Researcher: The target is a carboxypeptidase-like regulatory domain-containing protein from Algoriphagus, possibly just one domain of it.

Target sequence: MDKPTATPIVRGQIINKDASPIIGATVIVEGTTTGTVSDANGFFELDLSLFTKKGVTLMLHYIGKETKSVDLKIIDLPKSLGQIKLKDALLK

Starting antibody Fv, numbered sequentially along each chain: VH: QVQLVQSGAEVKKPGASVKLSCKASGFIFTNYAFSWVRQAPGQGLEWMGEIITIIGTANYAQKFQGRVTITADTSTSTAYMELSSLRSEDTAVYYCARVPIGNLNSRRSQSPDILDSWGQGTLVTVSS VL: DIQMTQSPSSLSASVGDKVTITCHASQGIYNALAWYQQKPGKAPKPLIYATSKLQSGVPSRFSGGGSGADYTLTISSLQPEDFATYYCQQRYDSPYTFGQGTKVEIK

This is the structural model for those sequences.
């Protein structure tokens, strides 16, 4: 029986190390096609209502950056992750 | 115009491997995940696995774990499926099909979660 | 794995009839259900996603409904071109399993 409570939404802002926003970064639930992209100011919002009985891992991906994983429990949502910095990928 | 063009029919002996291709055109390849779905003669559809192109990870049905590898080459907009240790039961038409990755046009999370375009299918026949 | 069971396995109907196909999931799938149409020798064609939302270009005589573990596809007035096999697919949890199919034959 699923609980009809506050919508389990996760939010955040994806930024460079200099705090400038990262536009169009992919935020996706690992192993699924559920996801979104960051907007012009680096913000994203993802509705996880289909995952009501599971913990999920978010993958935050952008070309040239290290992909970041964030583990979430649906019971802790709604939640803001605040500002999330992506590190440059290690290249030569 | 959206197209998924699959490689040609294959005839294989038991124990061999097959690698099928699915060339995408008419859309941004990395905006979609690609599933592989097979259909044995006279049978229903069977989901095998999918690749999330933008991050390069694949998921597989447990039945095929260890025998199937699904990959993608973003530079050629091509998805691949390799199935090893073939048996006669693997005789089927193999389809590739795409599903949108999230809602890439807004930050709202709802997307059309359906295989919305399919390749023409590739017949793989496994016989001794 | 979530098992999807379609009913009936086949049916025969006349042009103009209302046809209802059901799809039962082995657990709740939270409306994450798609329907496909497949004609002989062709790849499946998407019809409905998220239980009730029509794909672009799908005639309005097709509709979907249901919740929890039980879902339906309805064709309000069967047309000759609707002769096909219909499949449901749950999109809730991997592996994204299909129902076994329902063959609709036009008398």
């Amino acid at each position: 029986m699923d609980k009809p409570t506050a919508t389990p939404i996760v939010r955040g802002q994806i930024i460079n190390k200099d705090a400038s926003p990262i536009i169009g970064a992919t935020v996706i639930v690992e192993g699924t096609t559920t996801g979104t992209v960051s907007d012009a100011n680096g913000f994203f919002e993802l509705d996880l209502s289909l995952f009501t009985k599971k913990g999920v891992t978010l993958m935050l991906h952008y070309i040239g950056k290290e992909t970041k994983s964030v583990d979430l429990k649906i019971i802790d949502l709604p939640k803001s992750l605040g500002q999330i910095k992506l590190k440059d990928a290690l290249l030569k | 115009q959206v197209q998924l063009v699959q490689s040609g029919a294959e005839v294989k002996k038991p124990g061999a491997s097959v690698k099928l291709s699915c060339k995408a055109s008419g859309f941004i390849f990395t905006n979609y995940a690609f599933s592989w779905v097979r259909q044995a003669p006279g049978q229903g559809l069977e989901w095998m696995g999918e690749i999330i192109t933008i991050i390069g990870t694949a998921n597989y049905a447990q039945k095929f774990q260890g025998r199937v590898t699904i990959t993608a080459d973003t530079s050629t907009s091509t998805a691949y499926m390799e199935l090893s240790s073939l048996r006669s039961e693997d005789t089927a038409v193999y389809y590739c099909a795409r599903v949108p990755i999230g809602n890439l046009n807004s930050r709202r999370s709802q997307s059309p979660d359906i295989l919305d375009s399919w390749g023409q299918g590739t017949l793989v026949t496994v016989s001794s | 794995d979530i098992q999807m069971t379609q009913s009936p396995s086949s049916l025969s109907a006349s042009v103009g009839d209302k046809v209802t196909i059901t799809c039962h999931a082995s657990q709740g799938i939270y409306n994450a259900l798609a329907w496909y149409q497949q004609k002989p020798g062709k790849a499946p064609k998407p019809l409905i996603y998220a239980t009730s939302k029509l794909q672009s270009g799908v005639p309005s005589r097709f509709s979907g409904g249901g919740s929890g573990a039980d879902y339906t596809l309805t064709i309000s007035s069967l047309q000759p071109e609707d002769f096909a096999t219909y499949y449901c697919q749950q999109r809730y949890d991997s592996p994204y399993t299909f129902g076994q199919g329902t063959k609709v034959e036009i008398k």

All structures here are models of the target with the binder, so every binding outcome is a prediction rather than a measurement.

Does heavy R107Y, in CDR-H3, tend to improve or spoil binding?

Modeller: It seems to do neither in the predictions. The arginine forms a salt bridge with target E45, whereas tyrosine rests against E45 and T36. The added packing may offset the lost charge pair. The starting design remains the parent.

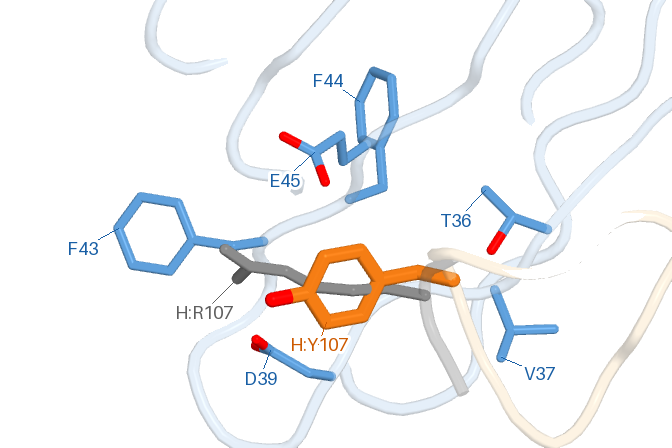
Heavy R107Y near target T36, D39 and E45, with the old side chain gray, the new one orange and target residues blue. Dashes in these pictures mark polar contacts in a single prediction; some don't hold up in repeat predictions, and the text doesn't count them.

Researcher: How does light A32V, in CDR-L1, alter recognition of the target?

Modeller: Predicted recognition improves. Alanine makes no consistent contact, but valine reaches target L50. Its extra methyl groups probably fill a small gap beside that leucine, adding a hydrophobic contact. This design becomes the parent.

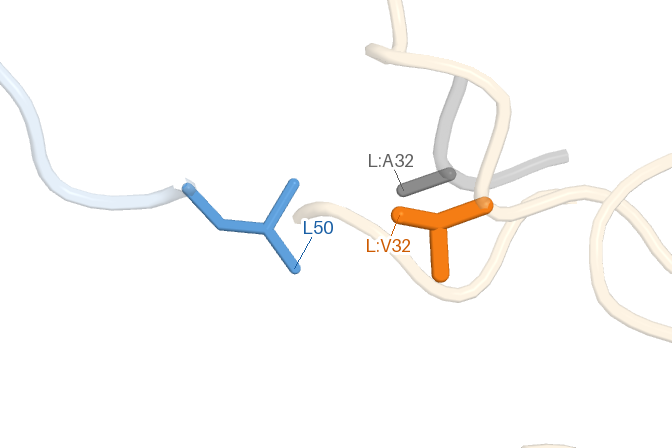
Light A32V with target L50.

Researcher: Would heavy I54L, in CDR-H2, hurt the binder's grip?

Modeller: Yes, it is expected to weaken it greatly. Isoleucine lies against target T26 and H61. Leucine still meets T26, and its backbone hydrogen-bonds to H61, but the packing against the histidine is gone. Since the two residues are isomers, the position of the branch likely matters. The parent keeps I54.

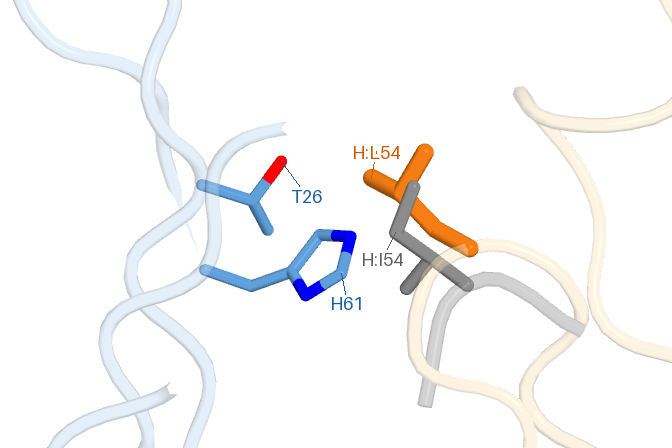
Heavy I54L with target T26 and H61.

Researcher: Is heavy A33Y, in CDR-H1, likely to help or harm binding?

Modeller: It harms predicted binding severely. Alanine only grazes target T33, and with tyrosine there is no reliable model of the complex, so I can't describe new contacts. There may be no room for a ring. Alanine stays.

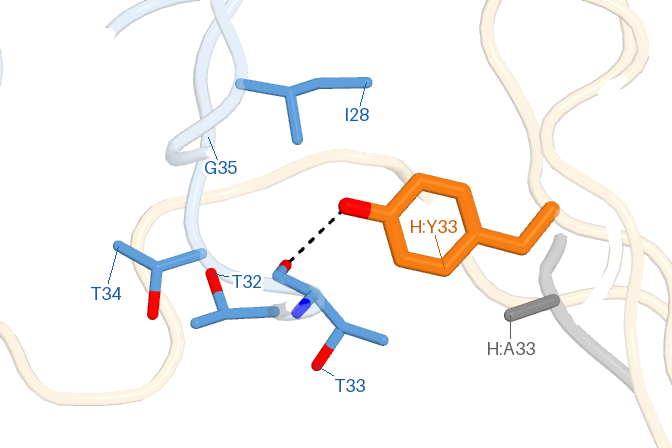
Heavy A33Y near target I28, T32 and T33.

Researcher: What does light Y96L, in CDR-L3, do to recognition?

Modeller: Recognition worsens in the model. Tyrosine brushes the target loop at G31 and T32, while leucine has no lasting contact. Heavy I54 also loses its packing on target H61, so the ring may help position the binder as a whole. The mutation is dropped.

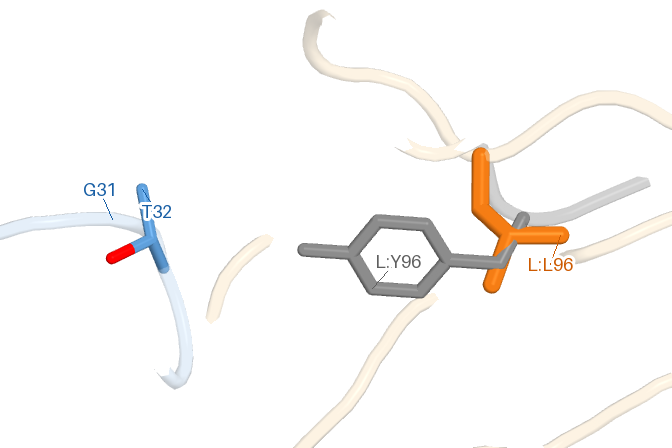
Light Y96L with target G31 and T32.

Researcher: Would light V32W loosen the binder's hold?

Modeller: Yes, the predicted loss is large. Valine sits against target L50, but the tryptophan design has no dependable placement on the target. The space that accepts valine is presumably too small for an indole. We keep valine.

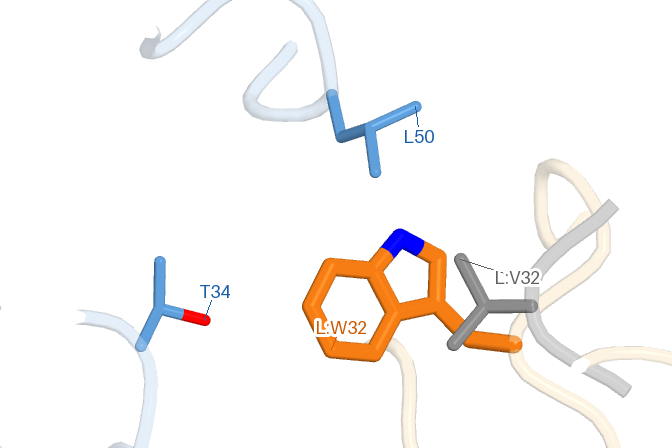
Light V32W near target T34 and L50.

Researcher: Does heavy R107H improve binding or spoil it?

Modeller: Predicted binding is about the same. In this parent, arginine forms a salt bridge with target D39, packs against E45 and hydrogen-bonds through its backbone to T36. Histidine merely skims T36 and E45. With tyrosine tolerated too, the arginine's contacts appear to add little overall. The parent is unchanged.

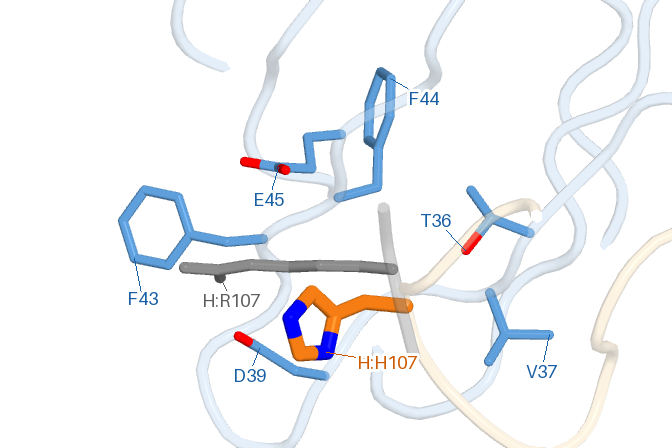
Heavy R107H near target T36, D39 and E45.

Researcher: How does heavy I101G, in CDR-H3, affect recognition?

Modeller: Modelled recognition worsens sharply. Isoleucine packs against I28 on a target strand, and with glycine the binder's position becomes uncertain. Removing the side chain gives up a hydrophobic contact and may also make the loop too flexible. I101 is retained.

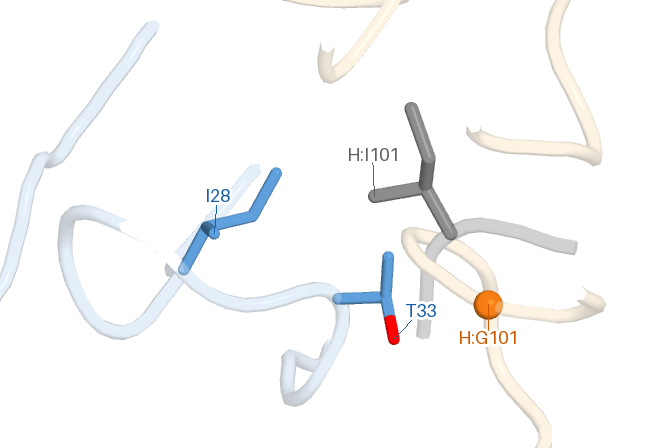
Heavy I101G with target I28 and T33.

Researcher: Would light Y30V, in CDR-L1, hurt the grip?

Modeller: No, binding is expected to hold steady. Both tyrosine and valine lean on target L50, which suggests that this contact needs no aromatic ring. With no clear gain, the parent stands.

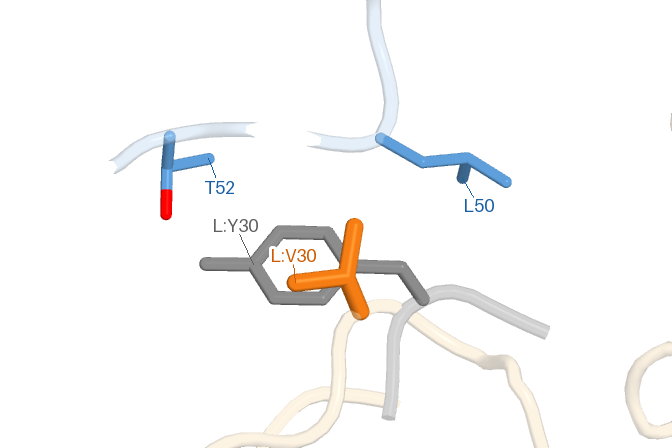
Light Y30V near target L50 and T52.

Researcher: And does light Y30K tend to help or spoil binding?

Modeller: It helps predicted binding. Lysine preserves the tyrosine's contact with target L50 and adds a hydrogen bond to the backbone of S49. Its hydrocarbon stem can lie along a leucine while its amino group reaches a carbonyl, which plausibly explains the gain. The parent now carries light Y30K+A32V.

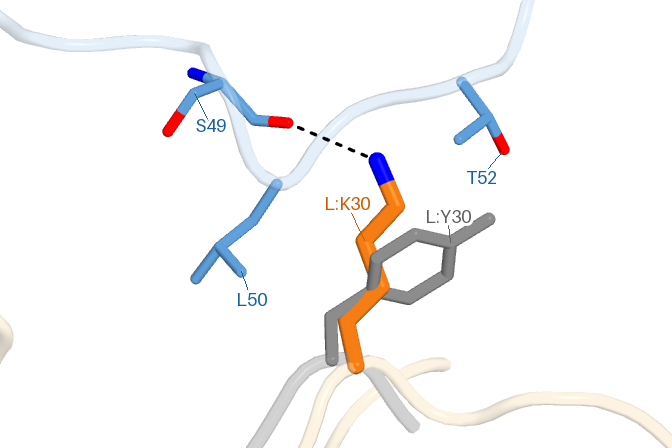
Light Y30K with target S49, L50 and T52.

Researcher: How does the reversion light V32A change recognition in this parent?

Modeller: Predicted recognition becomes much worse. Alanine gives up the valine's contact with target L50. Light K30 picks up packing against target T52, but that evidently fails to compensate. Valine stays.

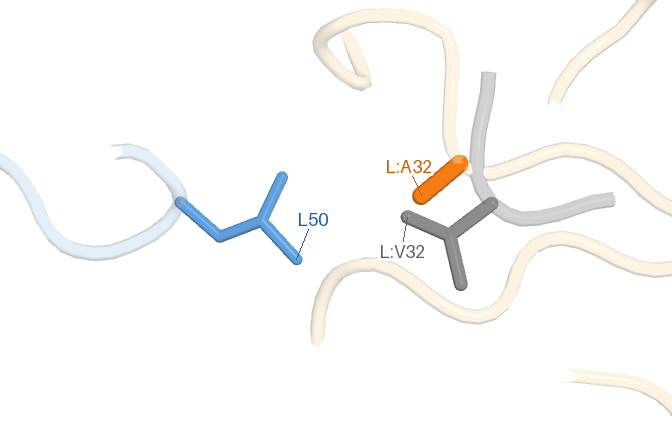
Light V32A with target L50.

Researcher: Would heavy A33H weaken the hold on the target?

Modeller: Yes, greatly, according to the prediction. Alanine's faint contact with target T33 gives way to a complex that can't be modelled with confidence. Histidine is smaller than tyrosine, but may still crowd the site. It is not carried forward.

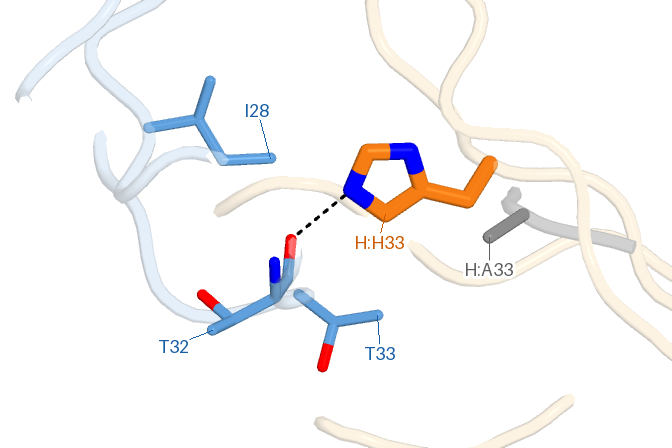
Heavy A33H near target I28, T32 and T33.

Researcher: Does heavy A33T improve or spoil binding?

Modeller: It spoils predicted binding badly, and again no trustworthy bound arrangement emerges. Even threonine's modest increase in size is not tolerated. I infer that alanine's light touch on target T33 conceals a tight space, though these models can't show a specific clash. The parent keeps A33.

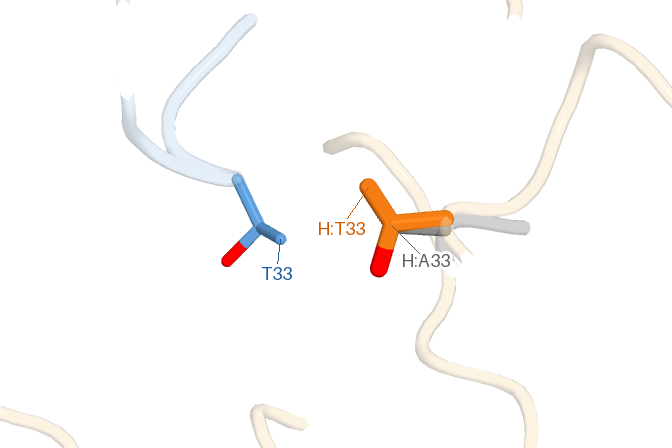
Heavy A33T with target T33.

Researcher: How does heavy G102S, in CDR-H3, alter recognition?

Modeller: Recognition is predicted to worsen. Glycine and serine both make a backbone-to-backbone hydrogen bond with target T33, so the contacts don't explain the loss. Glycine may allow a loop shape that is less comfortable with a side chain, and it stays in the parent.

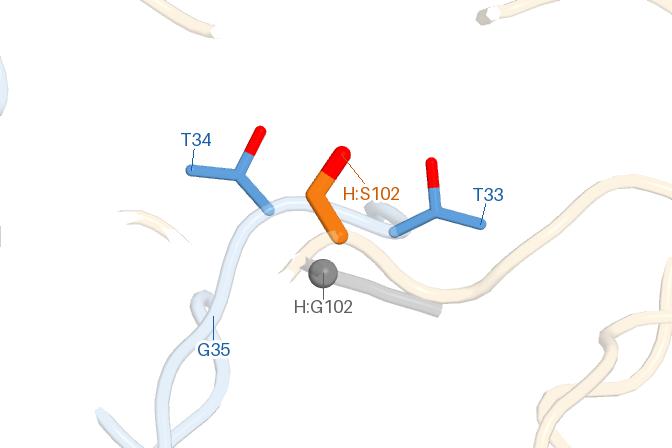
Heavy G102S near target T33, T34 and G35.

Researcher: Would light Y92Q, in CDR-L3, hurt the grip?

Modeller: No, it is expected to improve it. Tyrosine hydrogen-bonds to target T52, whereas glutamine bonds to the backbone of L50, and light K30 gains packing on T52. The slimmer, flexible amide may let both residues settle against this loop. The parent becomes light Y30K+A32V+Y92Q.

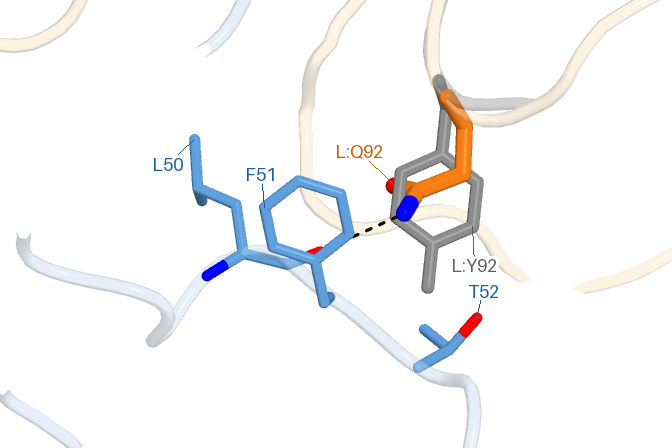
Light Y92Q with target L50, F51 and T52.

Researcher: With that glutamine present, does light V32A help or harm binding?

Modeller: It again harms predicted binding greatly. Alanine falls short of target L50, which valine reaches. The lysine and glutamine apparently cannot substitute for that hydrophobic contact, so the parent retains V32.

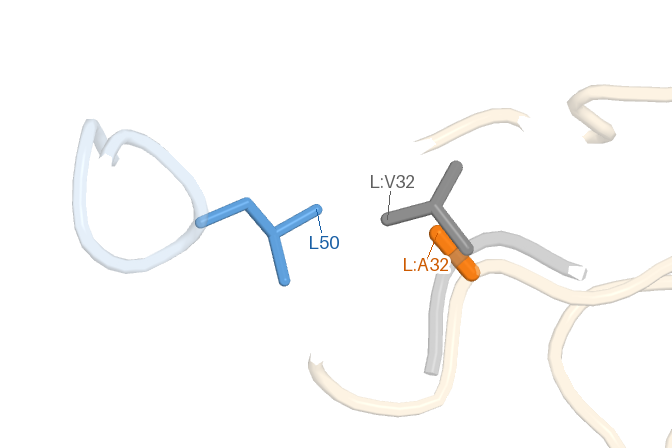
Light V32A beside target L50.

Researcher: What does light K30F do to recognition?

Modeller: Computed recognition is far worse. Phenylalanine keeps the lysine's packing on target T52 but loses both L50 and the hydrogen bond to the S49 backbone. Heavy I54 also parts from target T26, and heavy R108 from target E45, hinting at a wider shift. Tyrosine and valine, in an earlier parent, managed without the hydrogen bond but both touched L50, so losing that packing may matter as well. Lysine stays.

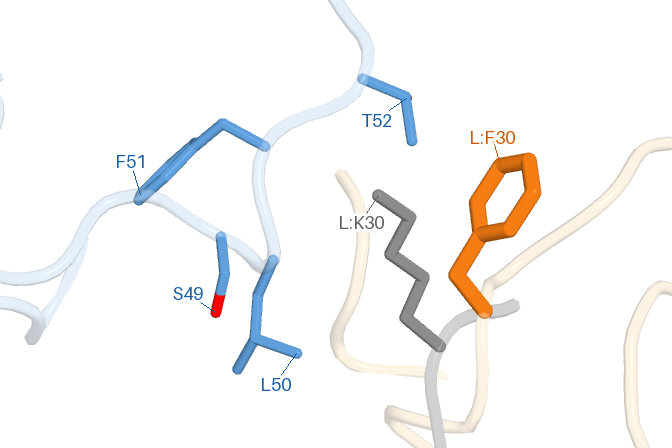
Light K30F near target S49, L50 and T52.

Researcher: Which design is best overall?

Modeller: Light Y30K+A32V+Y92Q, with the heavy chain unchanged. Its predicted binding is far better than that of the starting design, although confidence in the modelled interface is only moderate.

Final sequence: VH: QVQLVQSGAEVKKPGASVKLSCKASGFIFTNYAFSWVRQAPGQGLEWMGEIITIIGTANYAQKFQGRVTITADTSTSTAYMELSSLRSEDTAVYYCARVPIGNLNSRRSQSPDILDSWGQGTLVTVSS VL: DIQMTQSPSSLSASVGDKVTITCHASQGIKNVLAWYQQKPGKAPKPLIYATSKLQSGVPSRFSGGGSGADYTLTISSLQPEDFATYYCQQRQDSPYTFGQGTKVEIK

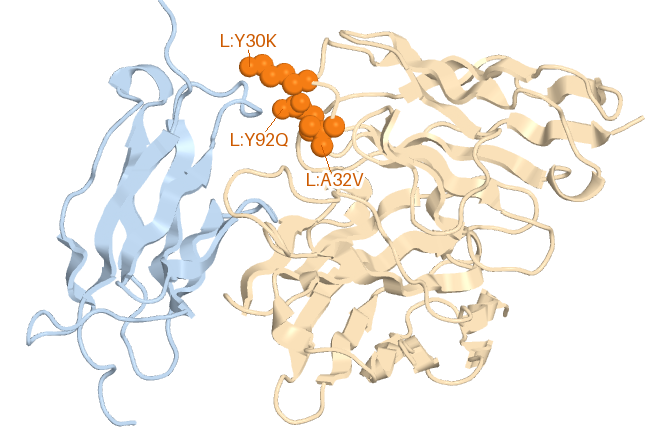
The whole final complex, with the target pale blue, the binder pale orange and the side chains that differ from the start as orange spheres.

Researcher: What does this target want from a binder?

Modeller: The predictions favor a close fit to the target loop from S49 to T52, where all the gains arise. Light 32 suits a compact hydrophobic side chain against L50, with alanine seemingly too short and tryptophan too large. Light K30 and Q92 supply flexible polar side chains that hydrogen-bond to the loop's backbone.

On the heavy chain, the models favor isoleucine at 54, against target T26 and H61, and at 101, against target I28. Heavy I55 packs on target I28, M59 and H61, and heavy N59 bonds to the backbone of target G31, though neither is varied here. Beside target T33, the preference is for very small residues, heavy A33 and G102. Heavy 107 is permissive, accepting tyrosine or histidine despite arginine's salt bridge.

The predictions argue against enlarging heavy A33 or G102, swapping heavy I54 for leucine, removing the side chain of heavy I101, putting phenylalanine at light 30, or replacing light Y96 with leucine. As heavy A33 and light Y96 suggest, a residue can matter even when it makes little contact with the target.